Designing a nanobody against a Micromonosporaceae carrier domain-containing protein

How can a binder grip a surface where negative charges lie beside greasy side chains? Carboxylates are costly to pull out of water unless they receive a charged or hydrogen-bonding partner, while nonpolar groups need a close fit in shape. The target here, a carrier domain-containing protein from Micromonosporaceae, poses both problems at one site. Every structure and outcome below is computed, and no binding has been measured.

Target sequence: MERAELRRRVATLIAQATDGAVPANAALAGAEPLHDLGLDSLGWLRLIDAVEAAHEVDLDLGGTDLRRITVEHIVDMLANPPQP

Starting nanobody: EVQLVESGGGLVEAGGSLRLSCVASGLTLSNYALAWFRQVPGQEREFVSHISRIRGRTYYADSVKGRFTISRDNAKNAMYLQMNELKPDDTAVYYCAASSAGFGRVRDPGYYDFWGQGTQVTVSS

A model of the two together, with the target as the first chain:
């Protein structure tokens, strides 16, 4: 999957997870942390759930400072999954 | 020092049930995403099921969906696979696996860091 298409899909999932409070175009436009765009705790749970379902991945951010996570961080993880 | 040990395999007639167990030493399984894979000699390991670390999200191979159930018991440091309505095509060595990676594709054997030795399941027709 092309990286630009992956980014658009992630941005759509973000908009869905927040019921539009973080619109897809806002997610695409910025390198800003998603927390600063308004992604709250419920939004994060819904986003992680949606990403895991759509991509059949395990996305465990429990030890991560979510205040620093951007759209590009999620796209990078999906495009370049960790190798053993 | 790190070991995953499967048990509960055996010979069973088609339509029967088995419950596989995976018990860990040297690991606390609540810190890991967990999976079952299976392998028929001469073939690559096949994904069977996965359970995520925090939310307990489960995934199943299409061939086992509705018949197999993965679960974990953190108090016993164990994972289970309940296998119902077994078919001859389910005959394989079953492996438990664990991942500390925090991110990865659940069906990819490369996502998992630790593996058991396997337990044989044989389903007769």
């Amino acid at each position: 999957m092309e990286r630009a298409e992956l980014r658009r899909r992630v941005a759509t999932l973000i908009a869905q997870a927040t019921d539009g409070a973080v619109p897809a175009n806002a997610a695409l436009a910025g390198a800003e942390p998603l927390h600063d765009l308004g992604l709250d705790s419920l939004g994060w749970l819904r986003l992680i759930d949606a990403v895991e379902a759509a991509h059949e991945v395990d996305l465990d951010l429990g030890g991560t400072d979510l205040r620093r996570i951007t759209v590009e961080h999620i796209v990078d993880m999906l495009a370049n999954p960790p190798q053993p | 020092e790190v070991q995953l040990v499967e048990s509960g395999g055996g010979l069973v007639e088609a339509g029967g049930s088995l419950r596989l167990s995976c018990v860990a030493s040297g690991l606390t399984l609540s810190n890991y995403a967990l999976a079952w894979f299976r392998q028929v000699p001469g073939q690559e390991r096949e994904f069977v099921s996965h359970i995520s670390r925090i939310r307990g999200r489960t995934y199943y191979a299409d061939s086992v969906k509705g018949r197999f159930t993965i679960s974990r018991d953190n108090a016993k440091n164990a994972m289970y696979l309940q296998m119902n309505e077994l078919k001859p095509d389910d005959t394989a060595v079953y492996y438990c696996a664990a991942s500390s990676a925090g991110f990865g594709r659940v069906r990819d054997p490369g996502y998992y860091d630790f593996w058991g030795q396997g337990t044989q399941v044989t389903v007769s027709s």

Residues are numbered sequentially along each chain, without an antibody numbering scheme. The target's acidic residues include Asp49, Glu52, Glu56, Asp58 and Asp60, and the short strand from Val57 to Leu59 lies near Met77, Leu78, Pro81 and Pro82. The nanobody meets this surface with its CDR2 and CDR3 loops. All mutations are in the nanobody, and each mutant is made from and compared with the incumbent, the best design so far.

What does R57L+F103L do to the starting design? Arg57 in CDR2 forms salt bridges with the target's Asp49 and Glu52, and Phe103 in CDR3 rests on its Val57, Leu59, Met77, Leu78, Pro81 and Pro82. The mutant scores below the incumbent and is dropped. It has no reliable modelled pose. Lost charge pairing or a poorer nonpolar fit could be responsible, and the two cannot be separated here.

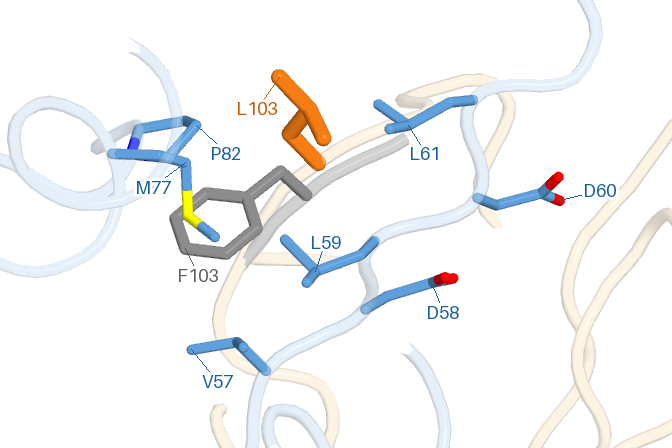
F103L near target Val57, Leu59, Met77 and Pro82, with the old side chain gray, the new one orange and target residues blue. Each close-up shows one of several predicted models, with close polar atoms joined by dashes; the text follows the consensus of the predictions, so the two can differ.

How does G102T+R105Y fare? In CDR3, Gly102 makes a backbone hydrogen bond with target Asp60, and Arg105 bonds to the backbone of target His55 and Leu78. This pair scores above the incumbent and replaces it. Thr102 keeps the backbone bond, while Tyr105 retains the bond to Leu78 and lies against the target's Val57 and Pro81. A ring with a polar tip plausibly suits this partly greasy spot, though either mutation may contribute.

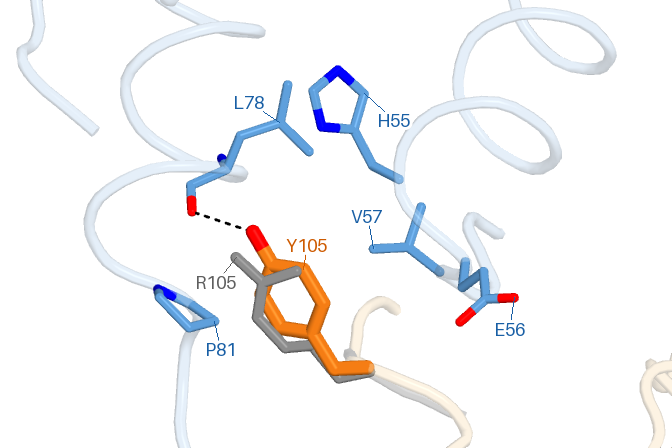
R105Y beside target His55, Val57, Leu78 and Pro81.

What happens with Y105K, which puts a flexible cation where the tyrosine meets target Val57, Pro81 and Leu78? It scores below the incumbent, so tyrosine stays. Lysine only grazes the patch, and the nanobody's Arg57 gains contact with target Ala53 but loses its salt bridge to Glu52. Even on an acidic target, positive charge seems a poor substitute for a ring that covers nonpolar surface.

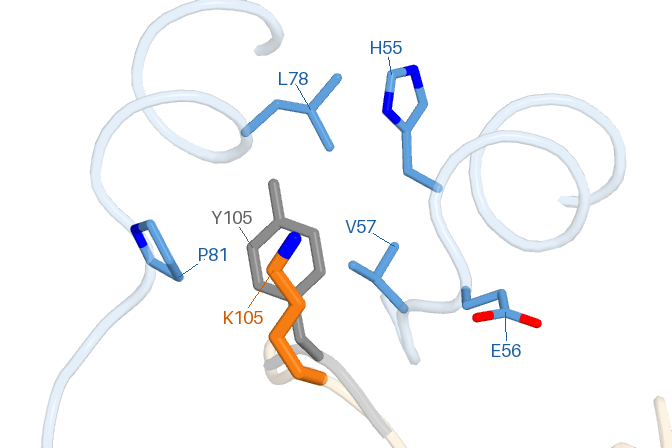
Y105K with target His55, Val57, Leu78 and Pro81.

What follows from S52E in CDR2, where the serine just brushes target Asp58? The mutant scores far below the incumbent and is discarded. No dependable pose emerges, but glutamate would bring a longer, negative side chain close to Asp58, so repulsion or crowding is a reasonable inference.

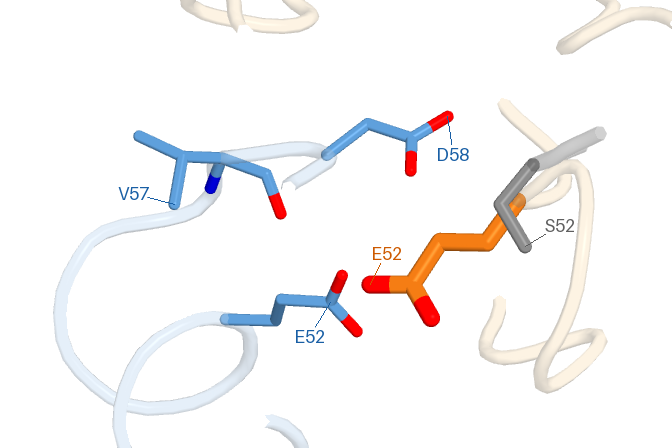
S52E near target Glu52, Val57 and Asp58.

How does the design respond to R107T? Arg107 in CDR3 lies against target Glu56 and forms a salt bridge with it. Threonine scores far below the incumbent, and arginine is retained. The complex cannot be modelled with confidence. A short, neutral side chain presumably offers Glu56 neither the reach nor the charge of arginine.

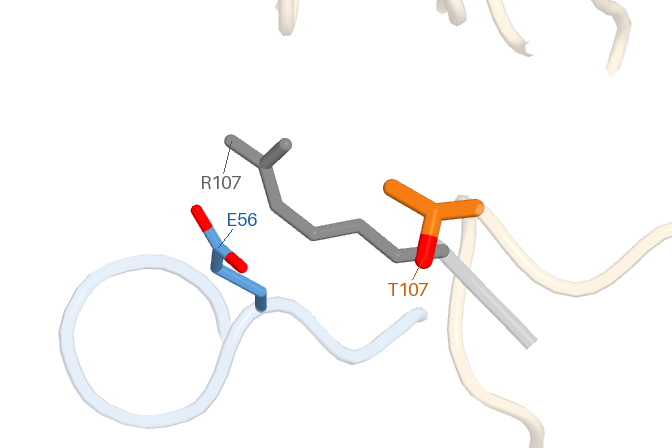
R107T beside target Glu56.

What is the effect of T102S, at the residue whose backbone bonds to target Asp60? The mutant scores about level with the incumbent, which stays in place. Serine makes the same bond. Since that link uses main-chain atoms, threonine's extra methyl group appears to matter little.

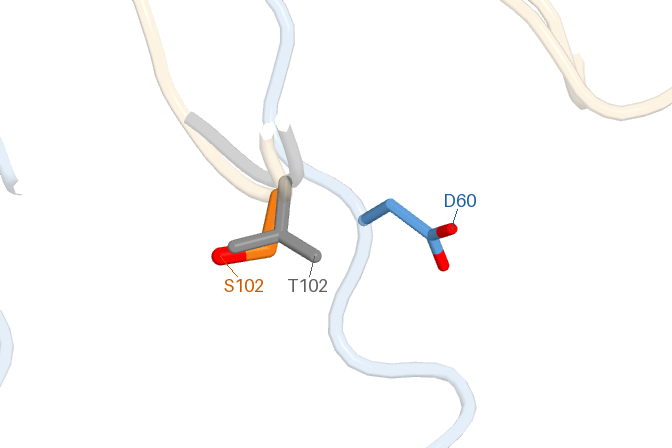
T102S beside target Asp60.

Where does R57Y+Y105N land? Arg57 pairs with the target's Asp49 and Glu52, while Tyr105 covers its Val57 and Pro81 and bonds to Leu78. The combination scores far below the incumbent and is set aside. With no trustworthy pose, the cause is uncertain: one mutation removes a charge from the acidic helix, and the other takes a ring off the nonpolar patch.

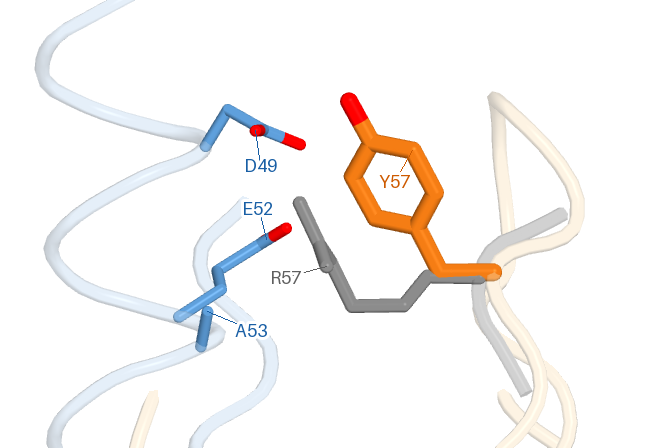
R57Y laid onto the earlier design's pose, near target Asp49, Glu52 and Ala53.

What comes of F103I, which exchanges the ring among target Val57, Leu59, Met77, Leu78, Pro81 and Pro82 for a branched chain? It scores above the incumbent and is carried forward. Ile103 touches Leu59, Met77, Pro81 and Pro82, and the neighboring Tyr105 now also rests on target His55. Isoleucine reaches fewer residues than phenylalanine, so the gain may come from a better fit that lets the loop settle.

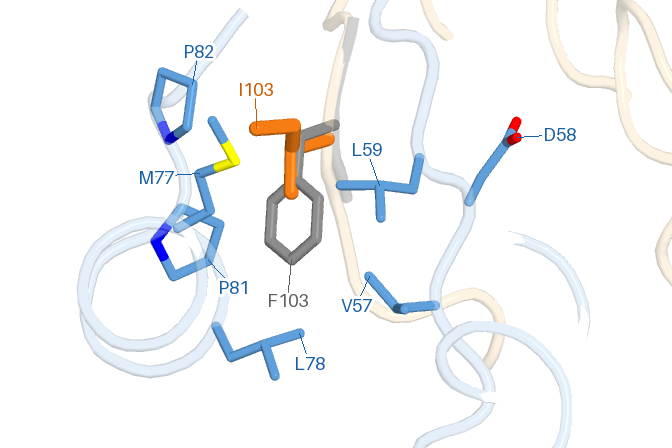
F103I among target Val57, Leu59, Met77, Leu78, Pro81 and Pro82.

How does S52N+I54T compare? In CDR2, Ser52 has only a glancing contact with target Asp58, and Ile54 leans on target Asp60. The mutant scores above the incumbent and takes its place. Asn52 hydrogen-bonds to Asp58, as the nanobody's His50 now does too, while Thr54 makes only light contact with Asp60. A neutral amide can donate a bond to a carboxylate where glutamate would repel it. Removing a greasy group from beside Asp60 may also help, so the credit stays with the pair.

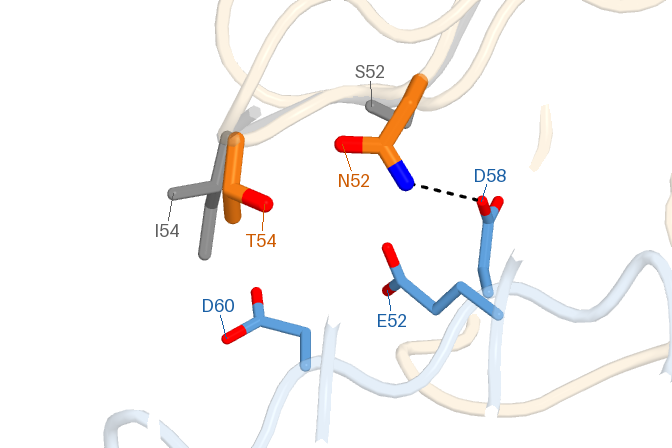
S52N+I54T with target Glu52, Asp58 and Asp60.

What does V106Y bring? Val106 in CDR3 sits against target Glu56 and Val57, and its backbone bonds to that of Glu56. The mutant scores far below the incumbent, so valine remains. Tyr106 touches Glu56, Val57 and Asp58, but the backbone bond is gone, and contacts shift across CDR2, including those of the nanobody's Tyr59. The large ring probably pushes the loop out of its pairing with the target.

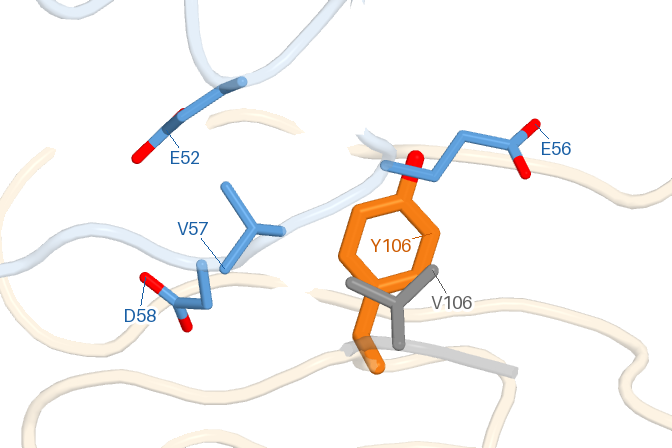
V106Y near target Glu52, Glu56, Val57 and Asp58.

What happens when Y105F removes just a hydroxyl? Tyr105 now contacts target His55, Val57, Leu78 and Pro81 and bonds to the Leu78 backbone. Phenylalanine scores below the incumbent and is not kept. It still covers Val57 and Pro81 but loses the hydrogen bond and the contacts with His55 and Leu78. The hydroxyl appears to fasten the far end of the ring.

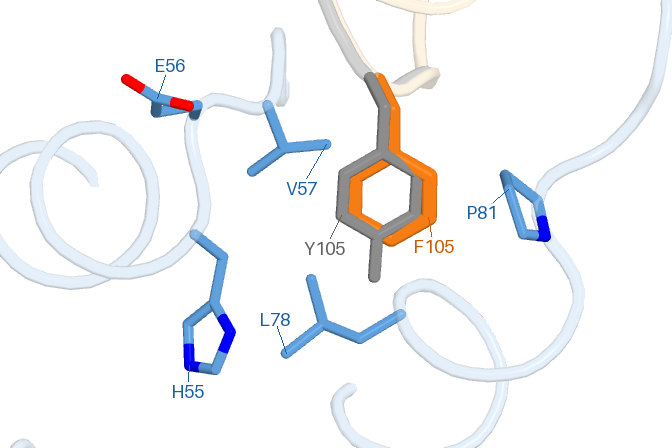
Y105F against target His55, Val57, Leu78 and Pro81.

And Y105S, which puts a hydroxyl without a ring at that same patch? This mutant scores far below the incumbent and is dropped. Serine merely skims target Glu56 and Val57, with no bond to Leu78. The ring evidently both covers the nonpolar surface and carries the hydroxyl out to its partner.

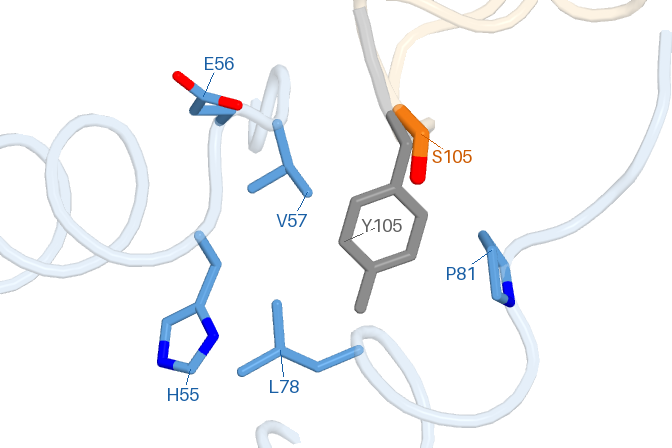
Y105S with target His55, Glu56, Val57, Leu78 and Pro81.

How does I103A turn out, given that Ile103 nestles against target Leu59, Met77, Pro81 and Pro82? It scores below the incumbent, and isoleucine stays. Alanine reaches only Pro82. The nanobody's Arg53 gains a salt bridge to target Asp58, while its His50 loses a hydrogen bond there. The likely cost is an underfilled nonpolar hollow, which the rearranged polar contacts do not repay.

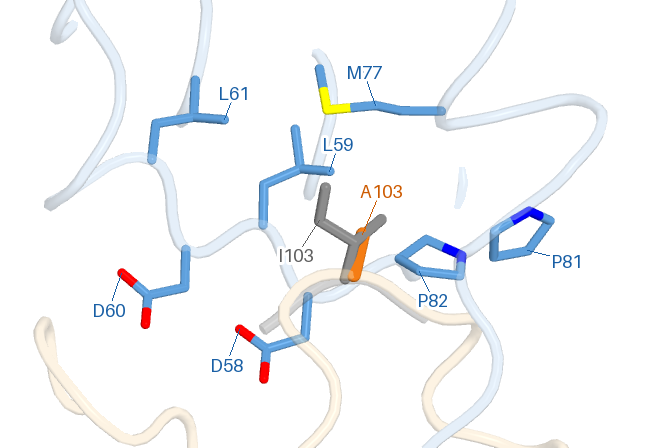
I103A among target Leu59, Met77, Pro81 and Pro82.

What results from A33L+G104A+G110D? Ala33 in CDR1 lies at the edge of target Asp58. In CDR3, Gly104 pairs with the Asp58 backbone, and Gly110 brushes target Pro84. The mutant scores far below the incumbent and is abandoned. No credible pose is found. Leucine could crowd Asp58, a methyl at 104 could disturb the backbone pairing, and aspartate adds negative charge near an acidic target, but none can be singled out.

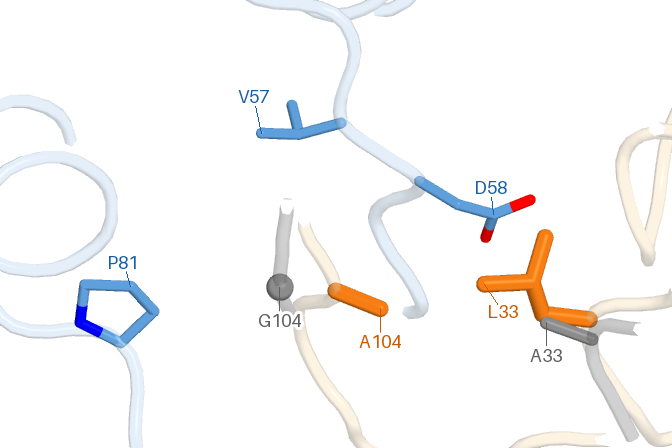
G104A and A33L near target Val57, Asp58 and Pro81.

What does R107K do at the salt bridge between Arg107 and target Glu56? Its score is about the same as the incumbent's, and arginine is left in place. Lysine preserves both the salt bridge and the packing. Taken with the threonine result, this suggests that a long, positive side chain matters more than its exact end group.

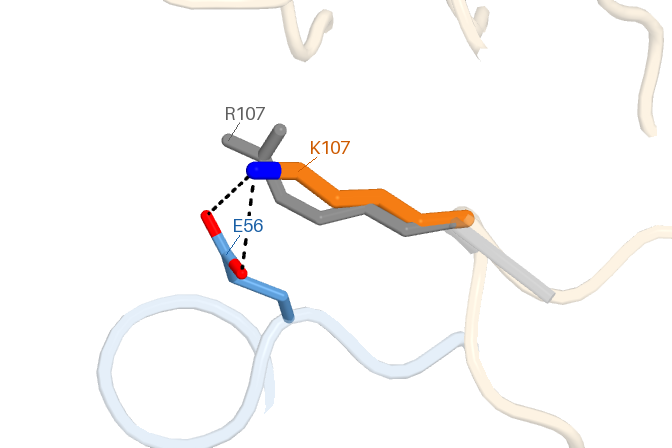
R107K beside target Glu56.

How does R57Y behave alone? In the incumbent, Arg57 forms a salt bridge with target Asp49, bonds to its backbone and touches Ala53. The mutant scores far below the incumbent and is discarded. Tyrosine still lies against Asp49 and hydrogen-bonds to it, but a neutral donor apparently cannot replace the charge pair. Losing this arginine may also have hurt the earlier mutants that lacked it.

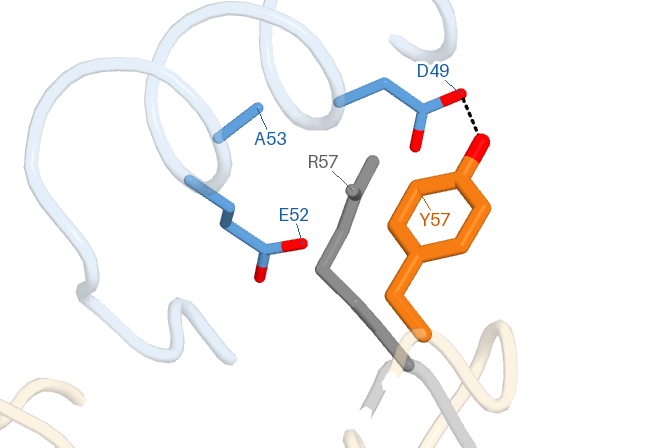
R57Y with target Asp49, Glu52 and Ala53.

What is the outcome of R55S+R107S+G110H? Arg55 in CDR2 forms a salt bridge with target Glu52, Arg107 forms one with Glu56, and Gly110 lies lightly against Pro84. The mutant scores below the incumbent and is not carried forward. Ser55 hydrogen-bonds to Glu52, Ser107 has no lasting contact, and His110 only grazes the target's tail. The nanobody's Asn52 also switches from Asp58 to Glu52. Lost charge pairing is the likely cost, though the contacts do not explain why the drop is smaller than with R107T.

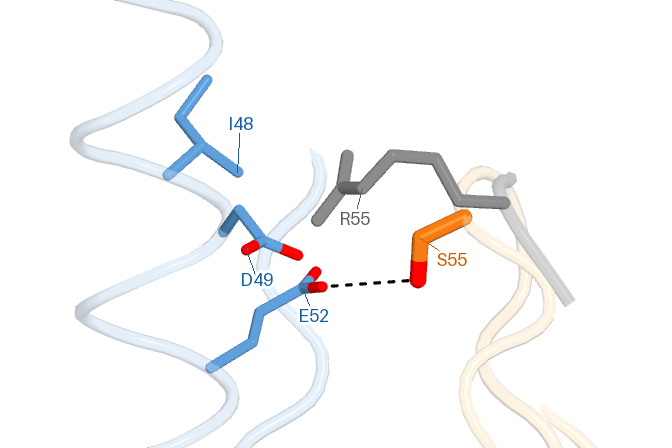
R55S near target Ile48, Asp49 and Glu52.

How does I103V+Y105L perform? Ile103 contacts target Leu59, Met77, Pro81 and Pro82, while Tyr105 spans His55, Val57, Leu78 and Pro81. The pair scores far below the incumbent and is dropped. Valine holds most of the contacts at 103 but loses Pro81, and leucine scarcely meets its patch and makes no bond to Leu78. Earlier mutants make the loss of tyrosine a strong suspect, although valine's share is unknown.

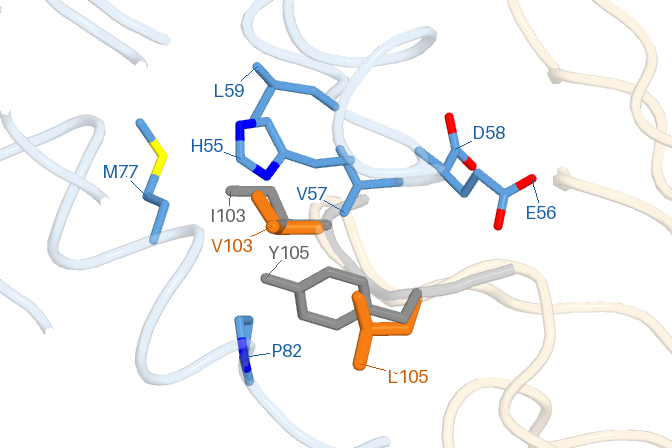
I103V+Y105L among target His55, Val57, Leu59, Met77 and Pro82.

What does A33N+T102N+V106H produce? Ala33 is at the fringe of target Asp58, Thr102 rests on Asp60 and bonds to its backbone, and Val106 lies against Glu56 and Val57 with a backbone bond to Glu56. The mutant scores above the incumbent and succeeds it. Asn33 hydrogen-bonds to Asp58, and Asn102 keeps the Asp60 contacts. Unlike tyrosine, His106 preserves the Glu56 backbone bond, and it adds bonds to Asp58 and to the backbone from Glu56 to Asp58. The nanobody's Tyr59 and Arg57 give up some contacts. The added polar partners for Asp58 plausibly outweigh that loss, but no mutation is tested alone.

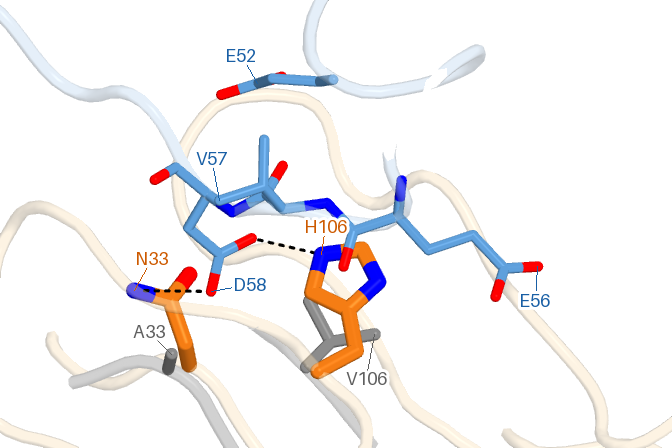
V106H and A33N with target Glu52, Glu56, Val57 and Asp58.

This mutant is the best design overall. It carries A33N+S52N+I54T+G102N+F103I+R105Y+V106H, scores far above the starting nanobody and has a confidently predicted interface.

Final nanobody: EVQLVESGGGLVEAGGSLRLSCVASGLTLSNYNLAWFRQVPGQEREFVSHINRTRGRTYYADSVKGRFTISRDNAKNAMYLQMNELKPDDTAVYYCAASSANIGYHRDPGYYDFWGQGTQVTVSS

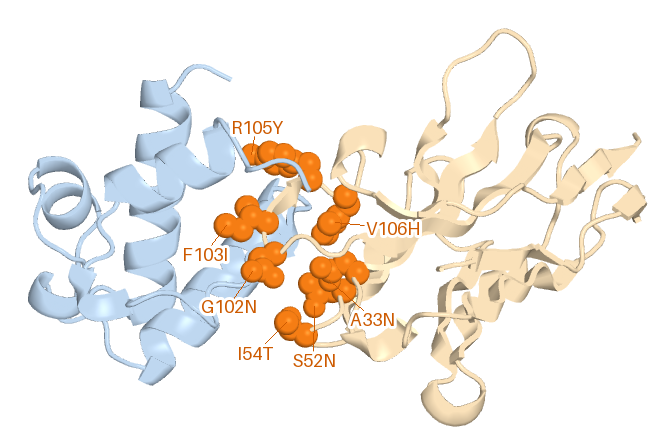
The final complex, with the target pale blue, the nanobody pale orange and side chains that differ from the start as orange spheres.

What, then, does this target want from a binder? The predictions favor a CDR3 whose backbone at positions 102, 104 and 106 pairs with the target's Asp60, Asp58 and Glu56. Position 102 accepts several small or polar residues, while 104 remains glycine and 106 accommodates valine or histidine. Over the target's nonpolar patch, they favor isoleucine at 103, against Leu59, Met77 and Pro82, and tyrosine at 105, where both ring and hydroxyl count.

For the target's acidic residues, the predictions favor arginine at binder position 57 facing Asp49, and arginine or lysine at 107 facing Glu56. The binder's Arg53 and Arg55 also form salt bridges in the final model, with Asp60 and Asp49. Target Asp58 is best served by hydrogen-bonding partners, supplied by the binder's Asn33, His50, Asn52, His106 and Tyr111, though their separate contributions are untested. The changes to avoid, by these predictions, are an acid at 52, neutral replacements at 57 or 107, a side chain as small as alanine at 103, giving up tyrosine at 105, and a tyrosine at 106 that breaks the backbone pairing.